Our target is a bacterial DUF6922 domain-containing protein.

Target sequence: MQPIKFNKKLFWDYEISEDDLKKEDFLIFYISKVLNNGTLKDVLEIPIELIEKYIDRLNLSSRVRKFWEWYLRMR

Starting nanobody, numbered sequentially along its chain: DVQLVESGGGLVQPGGSLRLSCAASGRTISDYATGWFRQAPGKEREFVVAIILYFAIDDAVSLEGRFTISRDNAKNTVYLQINSLRPEDTAVYYCASPGRPYSIRPYRPEQYKYWGQGTLVTVSS

Modelled complex:
């Protein structure tokens, strides 16, 4: 599994530490922010396996959640 | 005792690719950050890229995305893929790991306690 290329621009107004990058809760938060607010390029950096693993714990808008739940089911 | 051993360096032509390896012993590589640095003759050691758990952190602007880090937990090894090699990439490449996991500046070499002995990459003109 390839690591996620961290997009600091999505978090320009946050102070993020190395300790944050090691936390599972931060990973879930990062994926949620990318899927809700990121560009297509940002989304493509997220391994689909991580989206599938965390889908029930992601904090997604209703429209974004419906899309990803449908996509994961159809693949 | 923590040891890091780089390998995979060599002579390559411009435009070529090379994969460097950083094999670790004495710790589980996935529990700590691993950084890659390089040092060209007469220059200071320069940050290339780091992996911290699920994330890769680099200076994509200056390196133009040509450097990709990955990790194989089963082999306890971190890799550095270097694409589109240029003569200015000629350097000794080092992998490094911190003594403690809470370092917040992976681009700073003083945050790293353990260093490999380096592997030489030479890009011919």
């Amino acid at each position: 599994m390839q690591p996620i290329k961290f997009n600091k621009k999505l978090f320009w107004d946050y102070e993020i530490s190395e300790d944050d990058l090691k936390k599972e809760d931060f990973l879930i938060f990062y994926i949620s922010k990318v899927l809700n607010n990121g560009t297509l390029k940002d989304v493509l950096e997220i391994p689909i396996e991580l989206i599938e693993k965390y889908i029930d714990r992601l904090n997604l808008s209703s429209r974004v959640r419906k899309f990803w739940e449908w996509y994961l089911r159809m693949r | 005792d923590v040891q890091l051993v780089e390998s995979g360096g060599g002579l390559v032509q411009p435009g070529g690719s090379l994969r460097l390896s950083c094999a670790a012993s004495g710790r589980t590589i996935s529990d700590y950050a691993t950084g890659w640095f390089r040092q060209a003759p007469g220059k200071e050691r320069e940050f290339v890229v780091a992996i911290i758990l699920y994330f890769a952190i680099d200076d994509a602007v200056s390196l133009e995305g040509r450097f990709t880090i990955s990790r194989d937990n089963a082999k306890n090894t971190v890799y550095l893929q270097i694409n589109s090699l240029r003569p200015e990439d000629t350097a000794v490449y080092y992998c490094a790991s911190p003594g403690r996991p809470y370092s917040i500046r992976p681009y700073r070499p003083e945050q790293y306690k353990y260093w490999g002995q380096g592997t030489l990459v030479t890009v011919s003109s």

Every structure and every effect on binding that we discuss is a computed prediction, not a measurement.

## Design 1: D31N/Y102H

The starting nanobody is our first template. Its D31, in CDR1, has no lasting target contact, and Y102, in CDR3, grazes target D19 and K22. The D31N/Y102H variant is predicted to leave the binder about as able to bind. Neither new residue engages the target steadily, so little seems at stake. We keep the template.

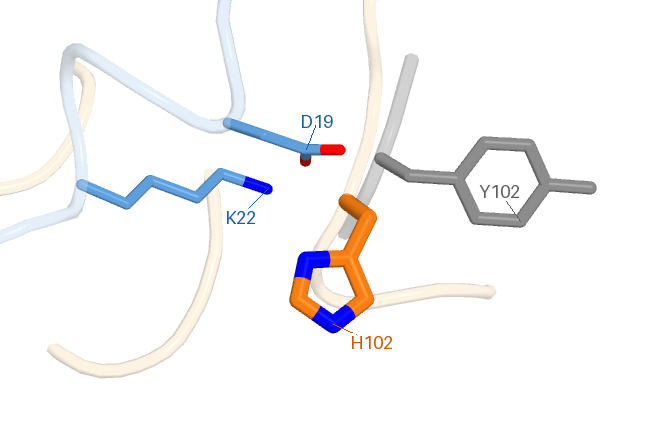
Y102H near target D19 and K22, with the old side chain gray, the new one orange and target residues blue. These views use one predicted model apiece and draw its polar contacts as dashes; the discussion ignores those that don't recur across predictions.

## Design 2: L53F/Y102K

Next we change L53, which rests against target K22 from CDR2, along with the peripheral Y102. If we introduce L53F/Y102K, we expect looser binding. The variant has no reliable modelled placement. Phenylalanine might crowd the site, or lysine might repel target K22, but we cannot separate the two.

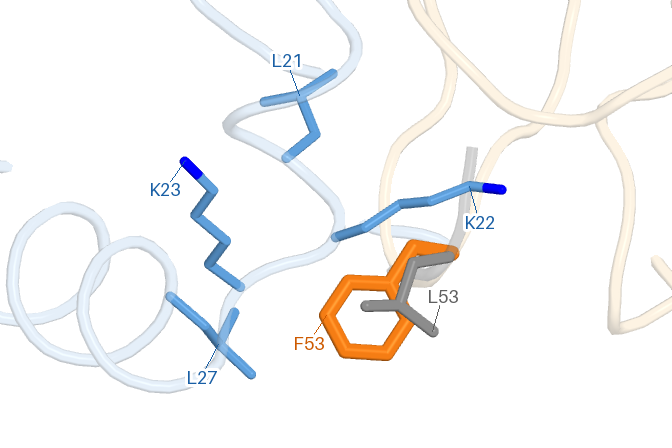
L53F beside target L21, K22, K23 and L27.

## Design 3: A56Y/P98E

A56, in CDR2, touches target P3 and forms backbone hydrogen bonds with target I4 and F6. P98, in CDR3, makes no steady contact. Comparing A56Y/P98E with the template, the predicted advantage goes to the variant. Y56 keeps those bonds and lies along target P3, I4 and K5, while E98 forms a salt bridge with target K22. Either the added surface or the charge pairing could help. This becomes our template.

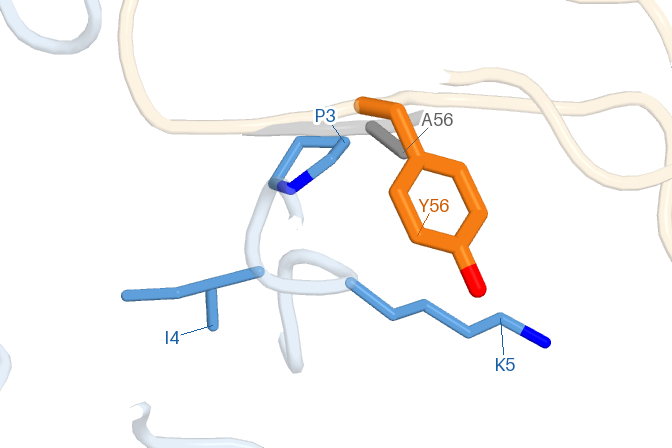
A56Y alongside target P3, I4 and K5.

## Design 4: E98D/R105Y

Now we shorten that bridging glutamate and replace R105, which only brushes target E18. With E98D/R105Y installed, the model gives us a far inferior binder, whose position is uncertain. Aspartate may fall short of target K22, and losing arginine may remove an attraction to target E18. Neither explanation is tested separately.

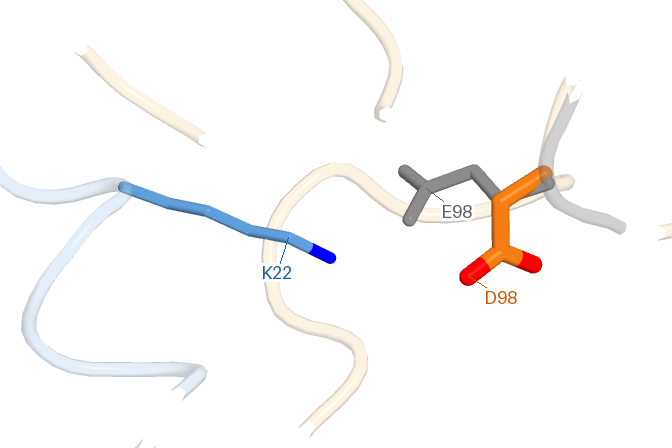
E98D near target K22, with the variant laid onto the earlier design's pose.

## Design 5: F55Y

F55, in CDR2, sits among target I4, F6, L21, F26, L27 and Y30. Taken alone, F55Y is predicted to bind less tightly than the template. Tyrosine keeps most of those neighbours but loses target I4. Its hydroxyl is probably unwelcome in this oily pocket, since burying a polar group costs its hydrogen bonds to water.

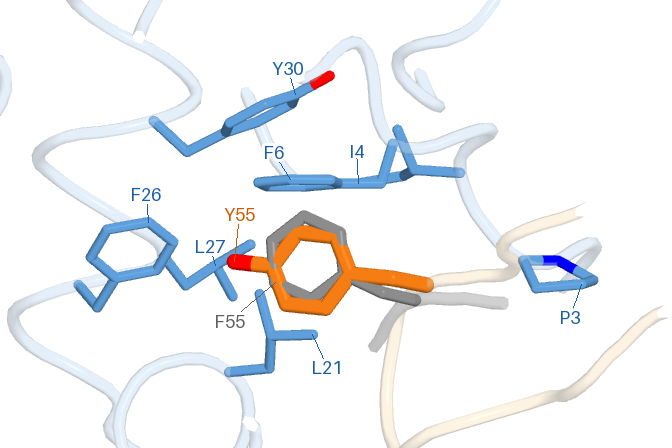
F55Y among target P3, I4, F6, L21, F26, L27 and Y30.

## Design 6: Y56V

Back at Y56, the ring covers target P3, I4 and K5, and the backbone pairs with target I4 and F6. Y56V is predicted to leave the binder much less able to bind. No dependable pose emerges. Valine probably cannot cover the same surface, although size is unlikely to be everything, because the starting design docks with alanine here.

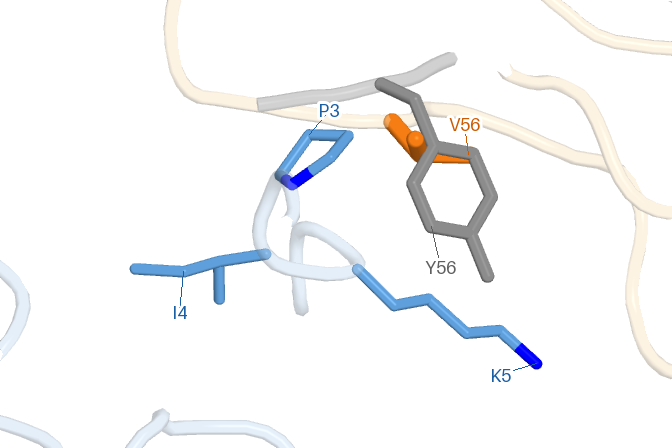
Y56V next to target P3, I4 and K5.

## Design 7: Y56N/R100Y/S103R

Here we replace the same ring along target P3 to K5, plus R100 and S103, CDR3 residues without steady contacts. If we introduce Y56N/R100Y/S103R, we expect much looser binding. The model cannot settle on a placement. Losing the aromatic surface is a plausible cause, though the CDR3 changes may contribute.

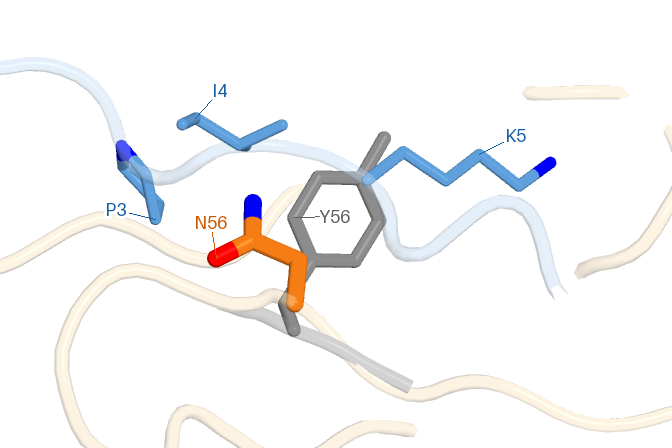
Y56N near target P3, I4 and K5, with the variant superimposed on the earlier pose.

## Design 8: P101V/I104L/P109E

In CDR3, P101 skims target D19 and K22, I104 skims target E18, and P109 has no steady partner. Between P101V/I104L/P109E and the template, the computed advantage lies with the variant. V101 rests on target E18, L104 nestles against target F6, I16, E18 and L21, and E109 stays out of contact. Leucine's reach into a hydrophobic patch is an appealing explanation, but the changes come together. We carry all three forward.

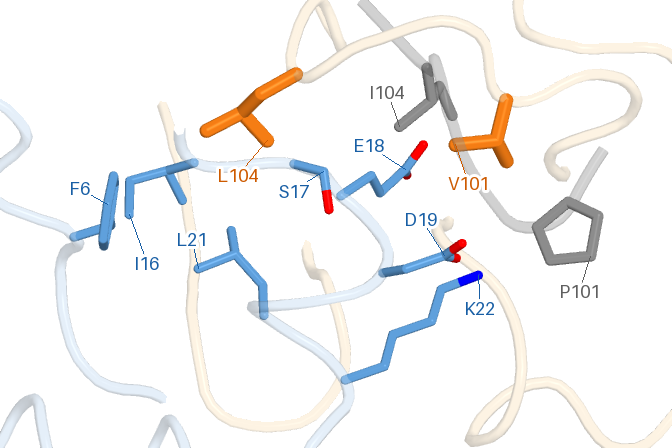
I104L and P101V near target F6, I16, S17, E18, D19, L21 and K22, with the old binder laid onto the new pose.

## Design 9: Y54D/F55Y/Y56A

Consider CDR2's run of aromatics. Y54 touches target L27 and bonds to the backbone of target I4, F55 fills the oily pocket, and Y56 lines target P3 to K5. With Y54D/F55Y/Y56A installed, we expect a far inferior binder. Its docking is unresolved. F55Y is already unfavorable alone, and removing both flanking rings probably compounds the loss.

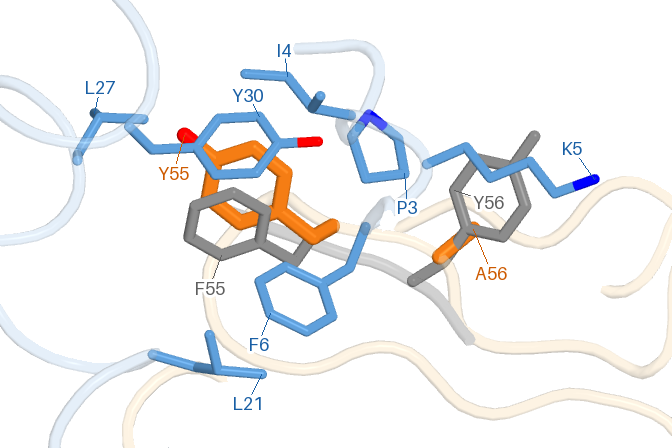
F55Y and Y56A, overlaid on the earlier pose, near target P3, I4, K5, F6, L21, L27 and Y30.

## Design 10: Y32F/I57L/V101T

Y32, in CDR1, grazes target K22, I57, in CDR2, leans on target F6, and V101 meets target E18. Taken together, Y32F/I57L/V101T is predicted to bind much less tightly than the template. L57 still reaches target F6, but F32 and T101 have no steady contact, and the unchanged L104 loses target F6 and L21. These conservative changes may unseat CDR3 from its hydrophobic patch, though we cannot say which is responsible.

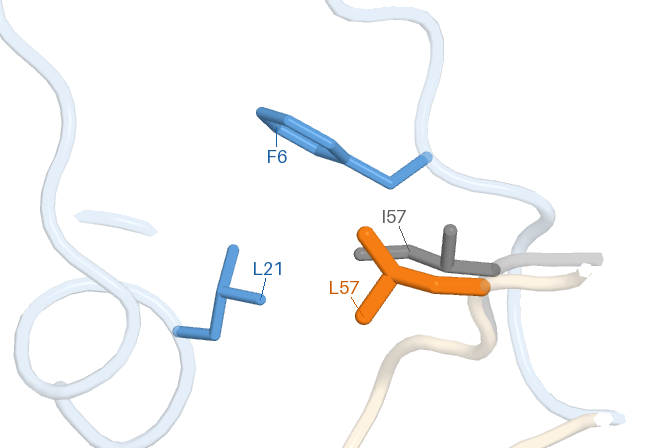
I57L beside target F6 and L21.

## Design 11: I57V

Now we change only I57, trimming a methyl group from the side chain against target F6. I57V is predicted to leave the binder less able to bind. Valine only brushes target F6 and L21. Binder P106 gains contact with target E18, but L104 again loses target F6 and L21. In this template, isoleucine may help hold L104 in place.

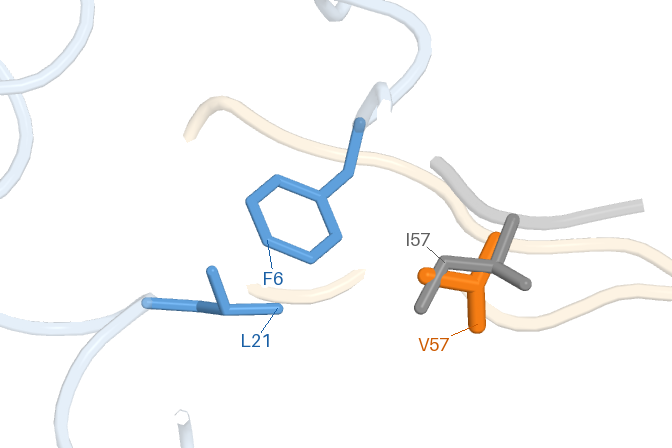
I57V with target F6 and L21.

## Design 12: L53G

L53 lies against target K22, and glycine removes that side chain entirely. If we introduce L53G, we expect much tighter binding. G53 itself makes only glancing contact with target L21 and K22. Its neighbour Y54, however, gains a backbone hydrogen bond to target L21 and contacts with target K22 and K23. Less bulk, or more backbone freedom, probably lets the loop settle closer, so a residue that touches the target can still be in the way. This is our new template.

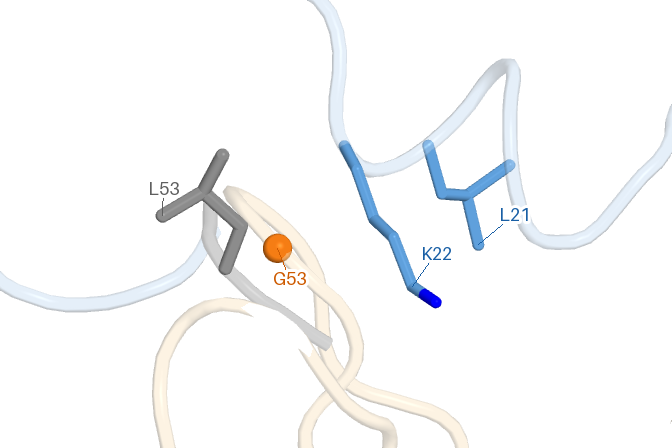
L53G next to target L21 and K22.

## Design 13: L104R

L104 occupies the patch formed by target F6, I16, E18 and L21. Setting L104R against the template, the predicted advantage goes to the template. Arginine trades those contacts for a salt bridge with target E15. Binder S103 gains a backbone hydrogen bond to target E18, while V101 loses its contact there. The new polar interactions apparently do not repay the lost hydrophobic burial.

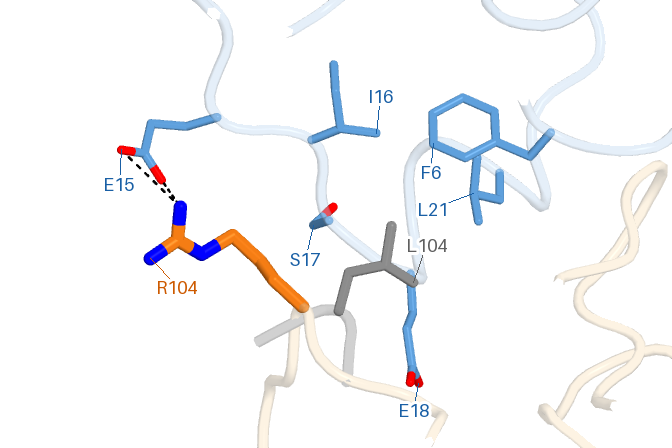
L104R near target F6, E15, I16, S17, E18 and L21.

## Design 14: Y54W/Y56N/V101Q

Y54 now touches target M1, K22, K23, E24 and L27, with backbone bonds to target I4 and L21. Y56 lines target P3 to K5, and V101 meets target E18. With Y54W/Y56N/V101Q installed, the prediction is a far inferior binder. W54 loses target M1 and the bond to target L21. N56 keeps its backbone pairing and adds a hydrogen bond to the backbone of target K5, but no longer packs against target I4. Q101 hardly reaches target E18. Any of these losses could matter.

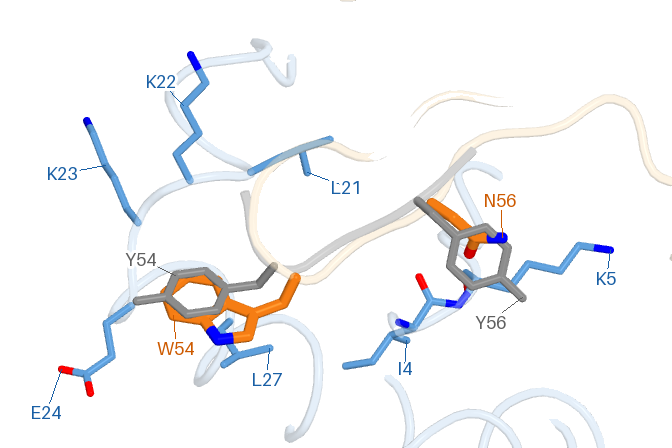
Y54W and Y56N among target I4, K5, L21, K22, K23, E24 and L27.

## Design 15: V101P

We return V101, which sits against target E18, to its original proline. Taken alone, V101P is expected to bind about as tightly as the template. Proline makes the same contact, suggesting that either compact nonpolar residue serves, and that valine may not have driven the gain in design 8. We keep V101.

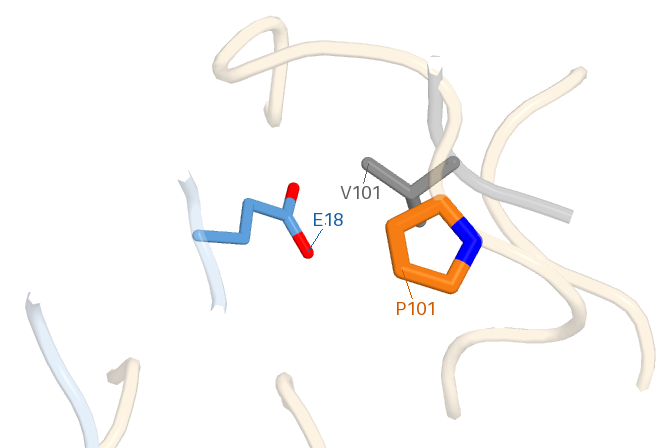
V101P beside target E18.

## Design 16: D31Y/Y32P/I51L

D31 now has a backbone hydrogen bond to target K22, Y32 brushes that lysine, and I51, in CDR2, touches target P3. D31Y/Y32P/I51L is predicted to leave the binder about as able to bind. L51 keeps target P3, while Y31 and P32 only graze target K22. Binder V101 shifts from target E18 to D19. E98 loses its salt bridge, but also its unfavorable closeness to the negative target E18, so the effects may cancel. The template stays.

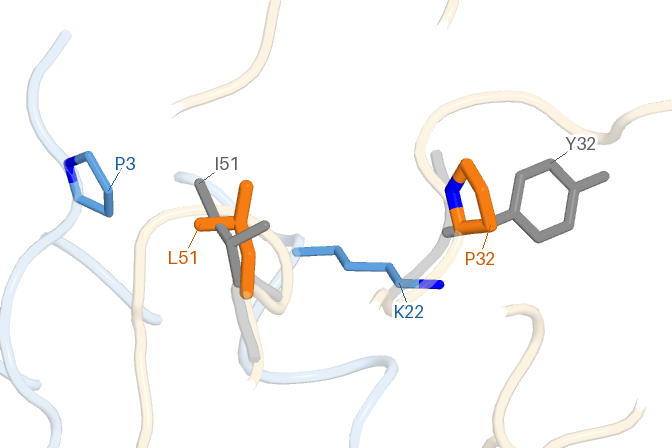
I51L and Y32P with target P3 and K22.

## Design 17: Y56P

Y56 offers both a ring along target P3 to K5 and backbone bonds to target I4 and F6. If we introduce Y56P, we expect much looser binding. No trustworthy pose is found. Proline has no amide hydrogen to donate and constrains the chain, so it probably disrupts the backbone pairing as well as removing the ring.

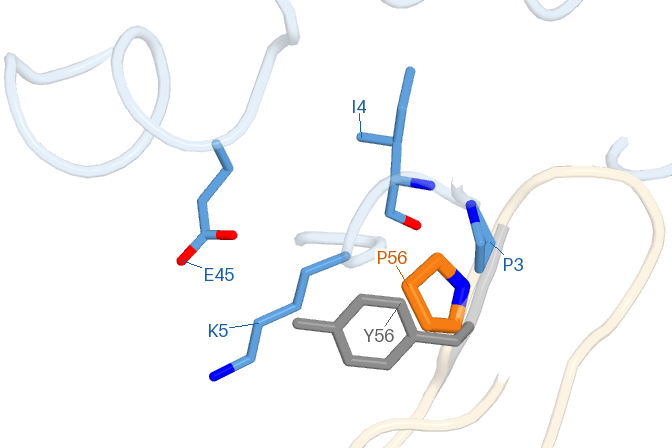
Y56P near target P3, I4, K5 and E45, with the variant placed on the earlier pose.

## Design 18: D31R/Y32H

In CDR1 again, we change D31, hydrogen-bonded to target K22, and Y32, which skims it. For D31R/Y32H against the template, the prediction is roughly a tie. Both new residues touch target K22 only lightly. Even a charge reversal is tolerated, which suggests these positions contribute little. We keep the template.

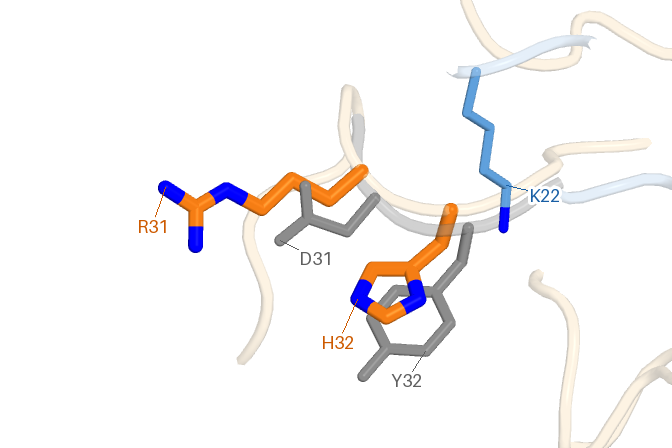
D31R and Y32H near target K22.

## Design 19: I57V

We revisit I57, still against target F6, now with glycine at binder position 53. With I57V installed, the model gives a roughly equivalent binder. This time valine holds its contact with target F6, and L104 keeps its partners. Perhaps the resettled loop tolerates a smaller residue, so a change's effect can depend on its template. We retain I57.

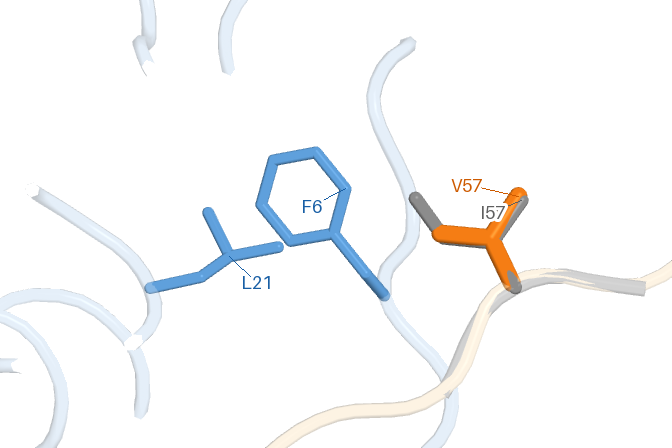
I57V alongside target F6 and L21.

## What this target wants

The best design overall is design 12, carrying L53G/A56Y/P98E/P101V/I104L/P109E. It has a confidently modelled interface and is predicted to bind far better than the starting nanobody.

Its sequence: DVQLVESGGGLVQPGGSLRLSCAASGRTISDYATGWFRQAPGKEREFVVAIIGYFYIDDAVSLEGRFTISRDNAKNTVYLQINSLRPEDTAVYYCASEGRVYSLRPYREEQYKYWGQGTLVTVSS

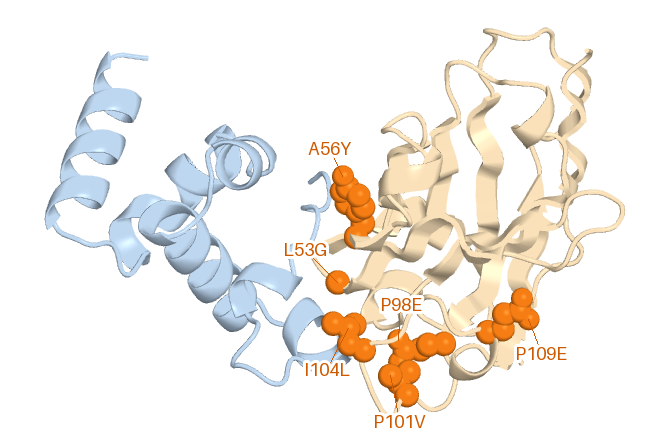
The final complex, with the target pale blue, the binder pale orange and side chains that differ from the start as orange spheres.

The predictions favor an interface carried by CDR2. They favor phenylalanine at binder position 55, in the pocket of target I4, F6, L21, F26, L27 and Y30, flanked by tyrosines at 54 and 56 whose backbones pair with the target's. Glycine at 53 appears to let that segment close in. Nonpolar residues at 51, 52 and 57 add support, and binder D58 pairs with target K5.

In CDR3, they favor leucine at 104 against target F6, I16 and L21, and valine or proline at 101. Glutamate at 98 suits target K22, although that bridge can be lost at little predicted cost. Binder positions 31 and 32 look permissive.

They argue against bulk at 53, a hydroxyl on the ring at 55, valine or proline in place of tyrosine at 56, and trading the hydrophobic contacts at 104 for a salt bridge.